# Side-chain replacements in a nanobody against a DNA methylase domain protein

A glutamate on the last helix of the target places a negative charge at a site otherwise rich in leucines, aromatic rings and exposed backbone. The target is a DNA methylase adenine-specific domain-containing protein from Enterobacterales, and the binder is a nanobody (VHH) of 122 residues.

Target sequence: MLGLAQEPGDFLGSVFMRLELDNKDLQQFFTPWSVARMMAEMQLHDAAGLLQTQPFVTLCEPCCGAGCITLAAADVLRELGHDPLCSLWVYAIDIDPLATVMAYIQLSLSGIPAAVTIGNALHDDGNKRTRYTPAHYLGNWSARLREAELIAA

Starting nanobody: QVQLVESGGALVQPGGSLRLSCAASGFTFSISSTRWYRQAPGKEREWVATINLILDFTAYEDSVKGRFTISRDDARNTVYLQMNSLKPEDTAVYYCAKENGGILNHPSGYSWGQGTQVTVSS

Structure prediction before any mutation:
């Protein structure tokens, strides 16, 4: 096991640095953990209140990079007393295909239910390049999200 | 903020068909649903149909199931409502709505179009 469930930070990024992988292109997709935490705390500012009246929240990560902010968001929810496996669903998008592959790997290994898309967050040109993490399927998230949409209607 | 413009409303005979369009401009998030509502004179606005392309689903109010189809043009930021087998009770102003952006599943509100009149009468 890669140990992702036991570490609070960006495990994949730390592994790349420990292995001294010589690739500037990979490094540009990783956000320092303290910055990722700060951004996640701002994005989830209202999450505790929302989770009093609904079973989960969704997070849209435009320009997601390798998914570091999403990993930090899962940590913030745990600190608020919620299980991100049941209470967080993520839409992650980046125009760079390498970033999205890295995000998909990280979110999949961390058990985060997500749709990861290669595309432009400002104008989606289709869903043809979307991959869903294993947790998305295992948690039956398509049905959960559809049901929430119908209740809101 | 997104701006929405509906079009395609007309006068048709019972049993006829119309296709409504909802063209969006401005900033949108791809995760947000697009919805159709309608409001008959003297009645409250009611939900008709929803499409969400990221979650790959559509949904319809019971009275329009099998007659109406919501779809989106992949190449455009336009959502359609194909209305077949129209009945006099379908007479209403039809509005499309889209969530103003949001990071959490609690948007800050909806953007609405100005509506398009559909009239079904002999």
């Amino acid at each position: 096991m890669l140990g992702l469930a036991q570490e609070p930070g960006d495990f994949l990024g730390s592994v790349f640095m420990r292995l001294e992988l010589d690739n500037k292109d990979l490094q540009q997709f990783f956000t320092p953990w303290s910055v990722a935490r700060m951004m996640a705390e701002m994005q989830l500012h209202d999450a505790a209140g929302l989770l009093q009246t609904q079973p989960f929240v969704t997070l849209c990560e435009p320009c997601c990079g390798a998914g570091c902010i999403t990993l930090a968001a899962a940590d913030v929810l745990r600190e608020l007393g919620h299980d991100p496996l049941c209470s967080l669903w993520v839409y992650a998008i980046d125009i760079d295909p390498l970033a999205t592959v890295m995000a998909y790997i990280q979110l999949s290994l961390s058990g985060i239910p997500a749709a990861v898309t290669i595309g432009n967050a400002l104008h989606d040109d289709g869903n043809k390049r979307t991959r869903y993490t294993p947790a998305h399927y295992l948690g039956n998230w398509s049905a959960r999200l559809r049901e929430a949409e119908l209740i809101a209607a | 903020q997104v701006q929405l413009v509906e079009s395609g409303g007309a006068l048709v005979q019972p049993g006829g068909s119309l296709r409504l369009s909802c063209a969006a401009s401005g900033f949108t998030f791809s995760i947000s649903s697009t919805r159709w509502y309608r409001q008959a004179p003297g009645k409250e606005r009611e939900w008709v149909a929803t499409i969400n392309l990221i979650l790959d689903f559509t949904a319809y109010e019971d009275s329009v199931k099998g007659r109406f189809t919501i779809s989106r043009d992949d190449a455009r930021n336009t959502v359609y409502l194909q209305m077949n087998s129209l009945k006099p009770e379908d007479t209403a102003v039809y509005y499309c709505a889209k969530e103003n952006g949001g990071i959490l599943n609690h948007p800050s509100g909806y953007s609405w179009g100005q509506g398009t009149q559909v009239t079904v009468s002999s």

Numbering is sequential along each chain, not by an antibody scheme. All structures and binding outcomes here are predicted rather than measured.

At the start, that glutamate, target E149, forms a salt bridge with binder R35 and a hydrogen bond with binder S33, both in CDR1. CDR2 lies against the same helix, while CDR3 meets the target strand around V57 and T58. Each mutant is built on, and compared with, the baseline, the best design so far.

## L to S at position 53, L to G at position 55, G to F at position 101

This mutant ranks worse than the starting design and yields no reliable binding pose. Of the original residues, only L55 in CDR2 has steady contacts, resting against target W89 and L145. Glycine would remove that hydrophobic cover, although the other replacements may also matter.

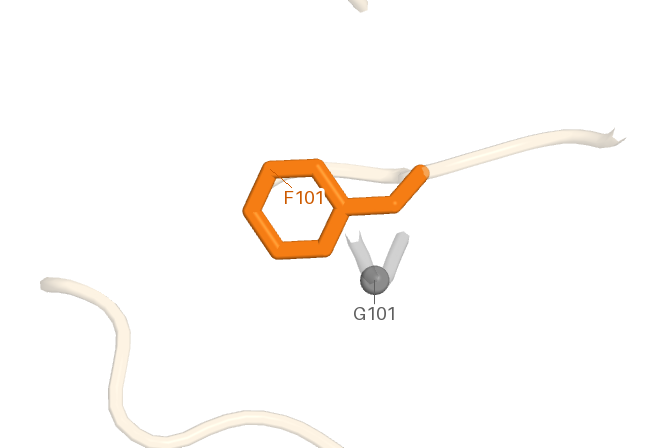
G to F at position 101 is overlaid on the earlier pose, old residue gray and new orange, with no target residue (blue in other close-ups) near enough to draw. Dashes in these pictures mark polar contacts in a single prediction; only those that persist from model to model count as bonds in the text.

## T to N at position 50, L to W at position 55, I to H at position 103

The predicted effect is negative, and the nanobody cannot be placed with confidence. In the baseline, binder T50 lies against target E149, and I103 in CDR3 grazes target Q43, T58 and L59. Greater polarity at these positions, or the bulk of tryptophan beside target W89, could be responsible.

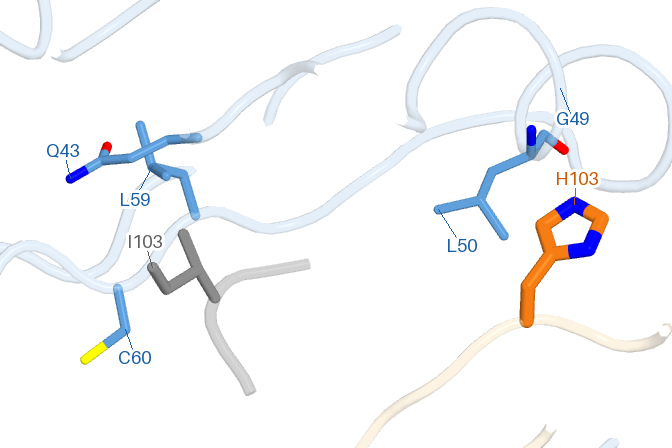
I to H at position 103 is overlaid on the earlier pose beside target Q43, G49, L50, L59 and C60.

## T to V at position 28, R to M at position 35

Predicted affinity is lower with these CDR1 replacements, and no convincing complex emerges. Binder T28 only brushes target A121, whereas R35 pairs with target E149. Uncharged methionine cannot keep that salt bridge, which makes it the likelier cause.

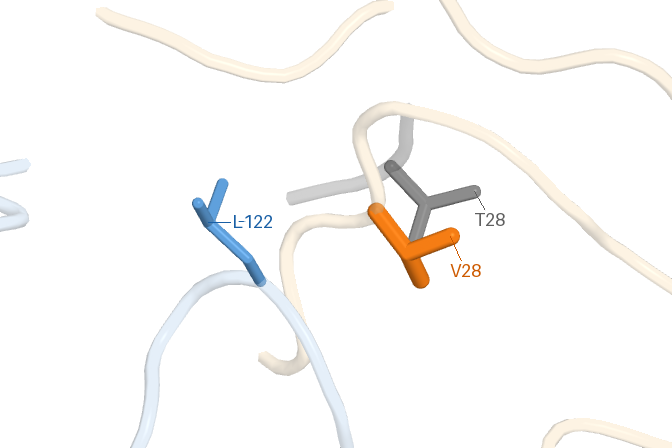
T to V at position 28 is shown with target L122.

## G to L at position 102

This CDR3 mutant ranks far better and becomes the baseline. Where glycine hardly reaches target C60, leucine packs against target Q43 and P62, and its backbone hydrogen-bonds to that of C60. The side chain plausibly fills space that glycine leaves empty.

The pose also shifts. Binder F29 gains target L122 and binder S30 bonds to the backbone of target A121, while binder I31 and L55 leave target W89. Part of the benefit may therefore arise in CDR1.

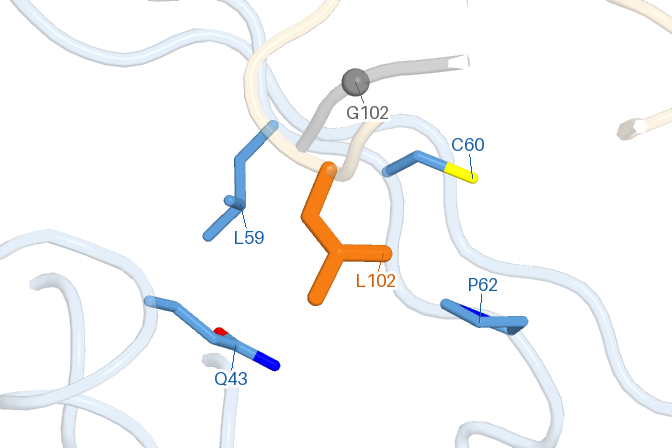
G to L at position 102 is shown with target Q43, L59, C60 and P62.

## S to F at position 30, L to V at position 102, N to Y at position 105

The combination is predicted to be deleterious. Binder F30 keeps the backbone pairing with target A121 but lacks serine's hydroxyl, which bonds to target A121, D124 and K128. The shorter V102 makes no lasting contact, and Y105 trades hydrogen bonds with the backbone of target F56 and T58 for contact with target A148. Any of these losses could contribute.

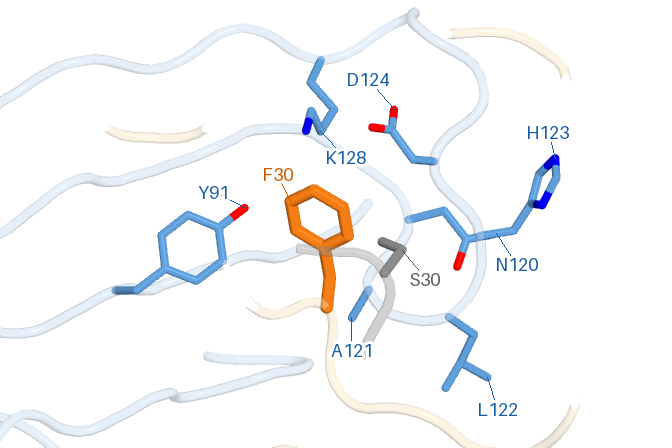
S to F at position 30 appears beside target Y91, N120 through D124, and K128.

## T to Y at position 50, N to S at position 105

Predicted affinity is much lower, with no dependable pose. Tyrosine may be too large for the place binder T50 occupies against target E149. Serine, in turn, may be too short to reach the backbone of target F56 and T58 as asparagine does.

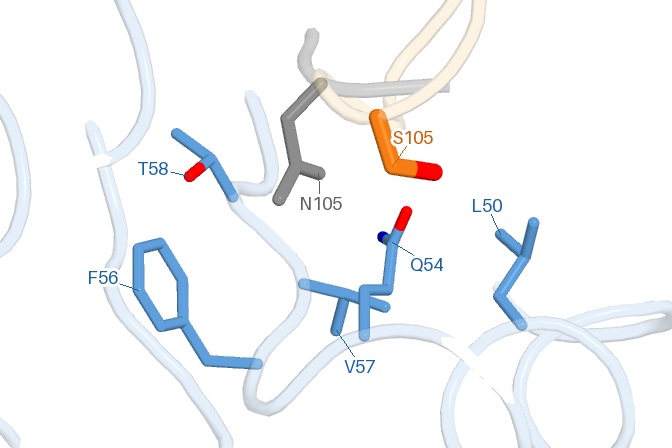
N to S at position 105 is overlaid on the earlier pose near target L50, Q54, F56, V57 and T58.

## F to P at position 57, I to M at position 103

This pair ranks far worse, and its placement is uncertain. Binder F57 normally spreads its ring over target R146, E149 and L150, while binder I103 sits against target L50 and V57. Proline removes the ring and may distort CDR2, and flexible methionine may fit less snugly than isoleucine.

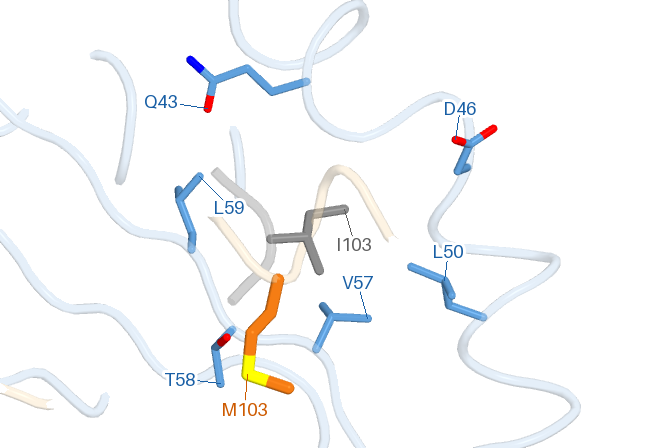
I to M at position 103 is shown among target Q43, D46, L50, V57, T58 and L59.

## E to S at position 99, L to G at position 102

Together these CDR3 replacements are predicted to be harmful. Serine removes a negative charge near target E149, which should relieve repulsion. Glycine, however, gives up the packing against target Q43 and P62. The backbone bond to target C60 survives, suggesting that the leucine side chain has value of its own.

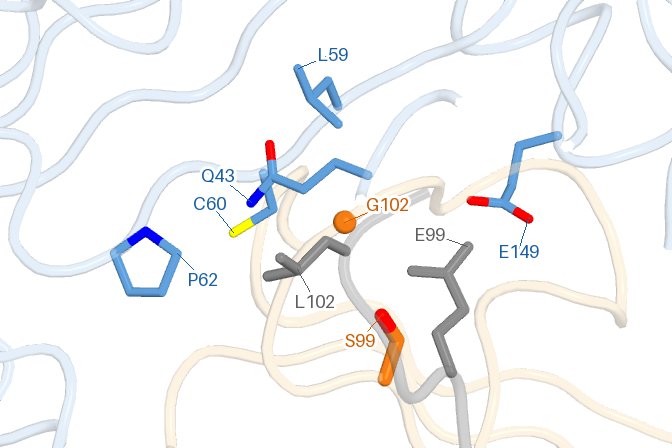
L to G at position 102 and E to S at position 99 appear with target Q43, L59, C60, P62 and E149.

## I to L at position 31, N to F at position 105

The mutant ranks worse. Binder I31 lies against target Y91 and K128, but leucine merely skims target C60. Binder F105 touches target F56, T58, L145 and E149, yet loses asparagine's hydrogen bonds. CDR1 also sheds contacts with target A121 through H123, and the new aromatic packing apparently does not compensate.

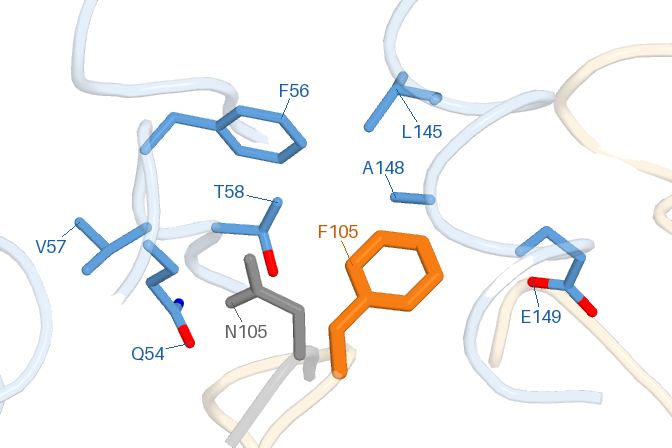
N to F at position 105 is shown with target Q54, F56, V57, T58, L145, A148 and E149.

## L to Y at position 104, P to I at position 107

The predicted effect is strongly negative, leaving no trustworthy pose. In the baseline, binder L104 pairs its backbone with target T58 and covers C60, while binder P107 rests on target L50. A larger ring at the strand, or the loss of proline's rigidity, may disturb the shape of CDR3.

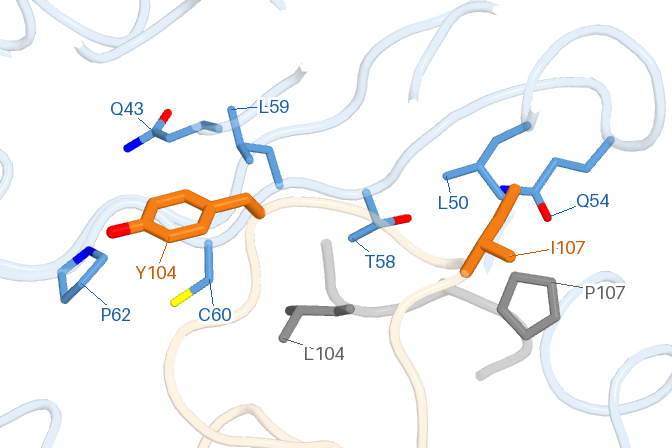
L to Y at position 104 and P to I at position 107 are overlaid on the earlier pose near target Q43, L50, Q54, T58, L59, C60 and P62.

## F to W at position 27, L to I at position 55

Predicted affinity is higher, and both replacements pass into the baseline. Each keeps its predecessor's partners: target L122 for binder W27, and target L145 and R146 for binder I55. Nearby, binder N52 gains contact with target E149 as T50 loses it, and binder D56 gains a backbone hydrogen bond to target R146. A subtly better hydrophobic fit is plausible, but neither replacement can be credited alone.

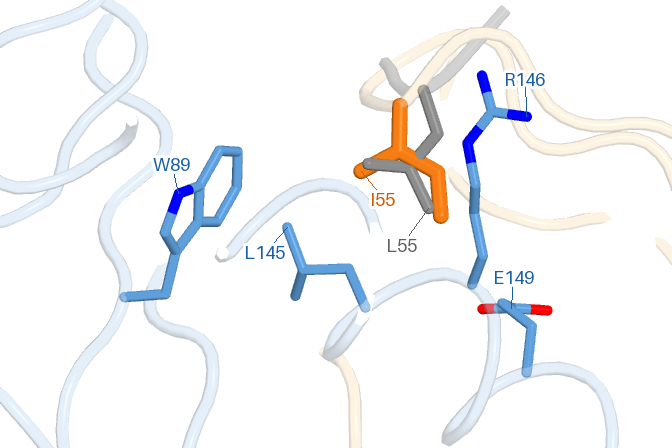
L to I at position 55 is shown with target W89, L145, R146 and E149.

## F to L at position 29, R to I at position 35, F to Y at position 57

This mutant ranks far worse than the new baseline and has no well-defined pose. Isoleucine cannot reproduce the salt bridge from binder R35 to target E149, or its hydrogen bond to the backbone of target A152. Leucine may also cover target C60, P62 and A121 less fully than binder F29, while tyrosine adds a hydroxyl where binder F57 meets the helix.

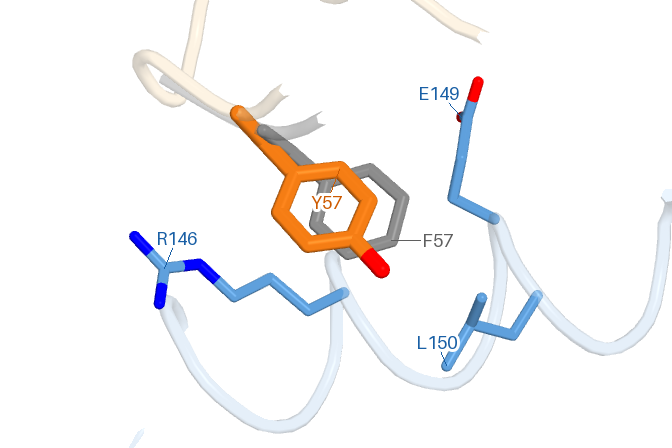
F to Y at position 57 is shown with target R146, E149 and L150.

## W to Y at position 27, R to I at position 35, F to Y at position 57

These replacements are predicted to be strongly deleterious. Binder Y27 still reaches target L122, but I35 has no stable partner. Binder Y57 keeps target R146 and hydrogen-bonds to E149, at the expense of packing on E149 and L150. The replacements at 35 and 57 are shared with the preceding mutant, which implicates them without separating their effects.

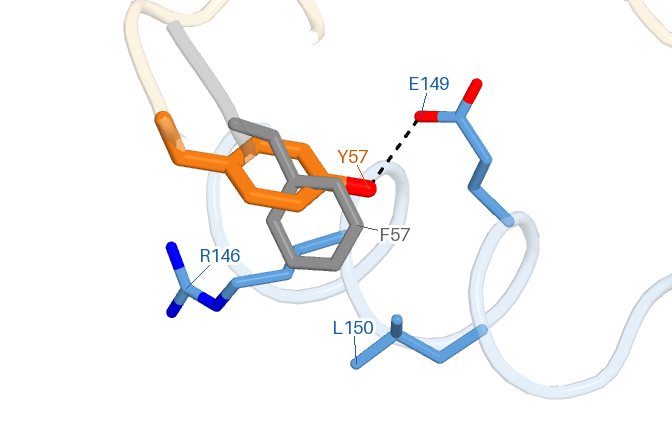
Target R146, E149 and L150 are drawn around F to Y at position 57.

## S to T at position 33

The replacement is predicted to be neutral, so the baseline keeps serine. Threonine preserves the hydrogen bond to target E149 and adds some packing against it. The shared hydroxyl appears to be the useful part, with the extra methyl merely tolerated.

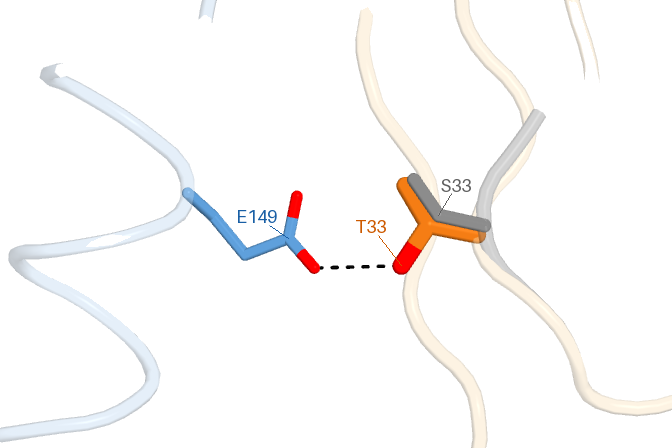
S to T at position 33 is shown with target E149.

## L to P at position 53, E to S at position 99, N to E at position 100

The predicted effect is positive, and this mutant becomes the baseline. None of the new residues touches the target steadily, so contacts explain little. Serine at 99 removes the like charge near target E149, a benefit perhaps masked earlier by the loss of binder L102. Changes in loop shape could also contribute, since L102 now packs against target C60 as well.

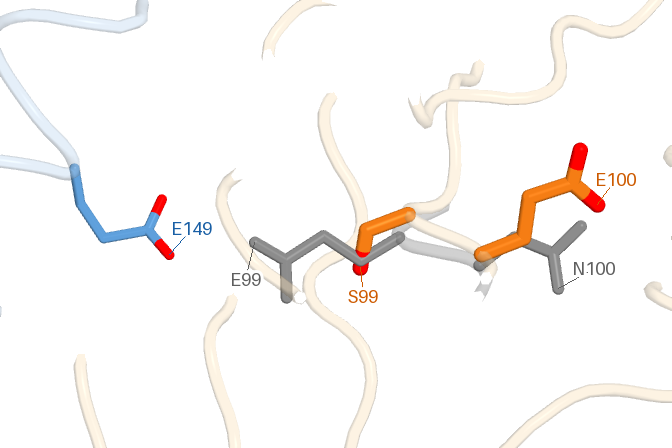
E to S at position 99 and N to E at position 100 appear with target E149.

## I to E at position 55, A to L at position 59, L to S at position 104

The mutant ranks worse and is not retained. Binder E55 keeps target L145 and reaches Y132, but loses R146. Binder L59 packs against target E149 and L150, where alanine scarcely made contact, and binder S104 exchanges packing on target C60 for extra hydrogen bonds to T58. Placing polar groups on hydrophobic surface may cost more than the new contacts return.

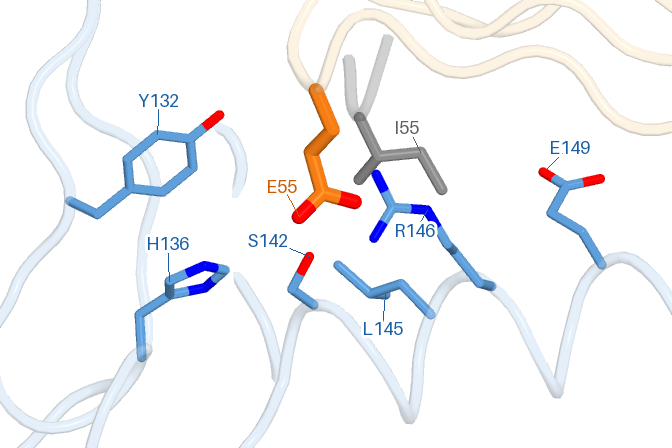
I to E at position 55 is shown with target Y132, H136, S142, L145, R146 and E149.

## The final design and what the target favors

The best design carries F to W at position 27, L to P at 53, L to I at 55, E to S at 99, N to E at 100 and G to L at 102. It ranks far better than the start, and its predicted interface is moderately confident.

Final nanobody: QVQLVESGGALVQPGGSLRLSCAASGWTFSISSTRWYRQAPGKEREWVATINPIIDFTAYEDSVKGRFTISRDDARNTVYLQMNSLKPEDTAVYYCAKSEGLILNHPSGYSWGQGTQVTVSS

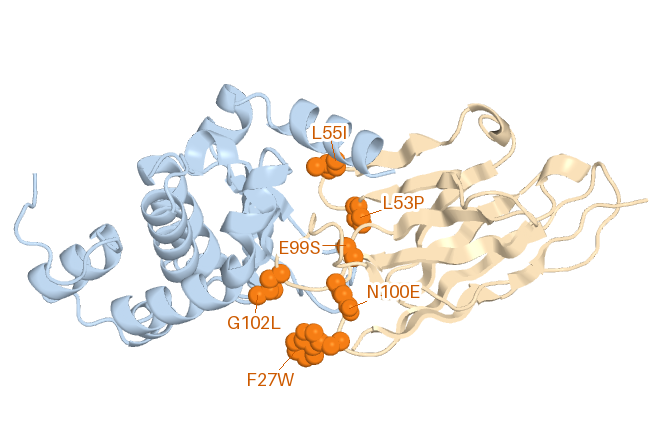
The final complex shows the target in pale blue and the binder in pale orange, with side chains that differ from the start as orange spheres.

Along the target strand, the predictions most clearly favor leucine at binder position 102, against target Q43, C60 and P62. They also favor keeping its CDR3 neighbors: nonpolar I103, L104 and P107 over target L50, V57 and C60, and N105 bonding to the target backbone.

Around target E149, they favor arginine at binder position 35, a small hydroxyl residue at 33 and probably no acid at 99, with an aliphatic residue at 55 and phenylalanine at 57 covering the helix. Toward target Y91 and the A121 loop, the preferred binder has aromatic residues at 27 and 29, serine at 30 and isoleucine at 31.

The predictions disfavor shrinking binder residue 102, removing the salt bridge to target E149, putting rings in place of binder S30 or N105, and making hydrophobic contact positions polar. Most of these cautions rest on combined replacements, so they are less certain than the predicted benefit of leucine at 102.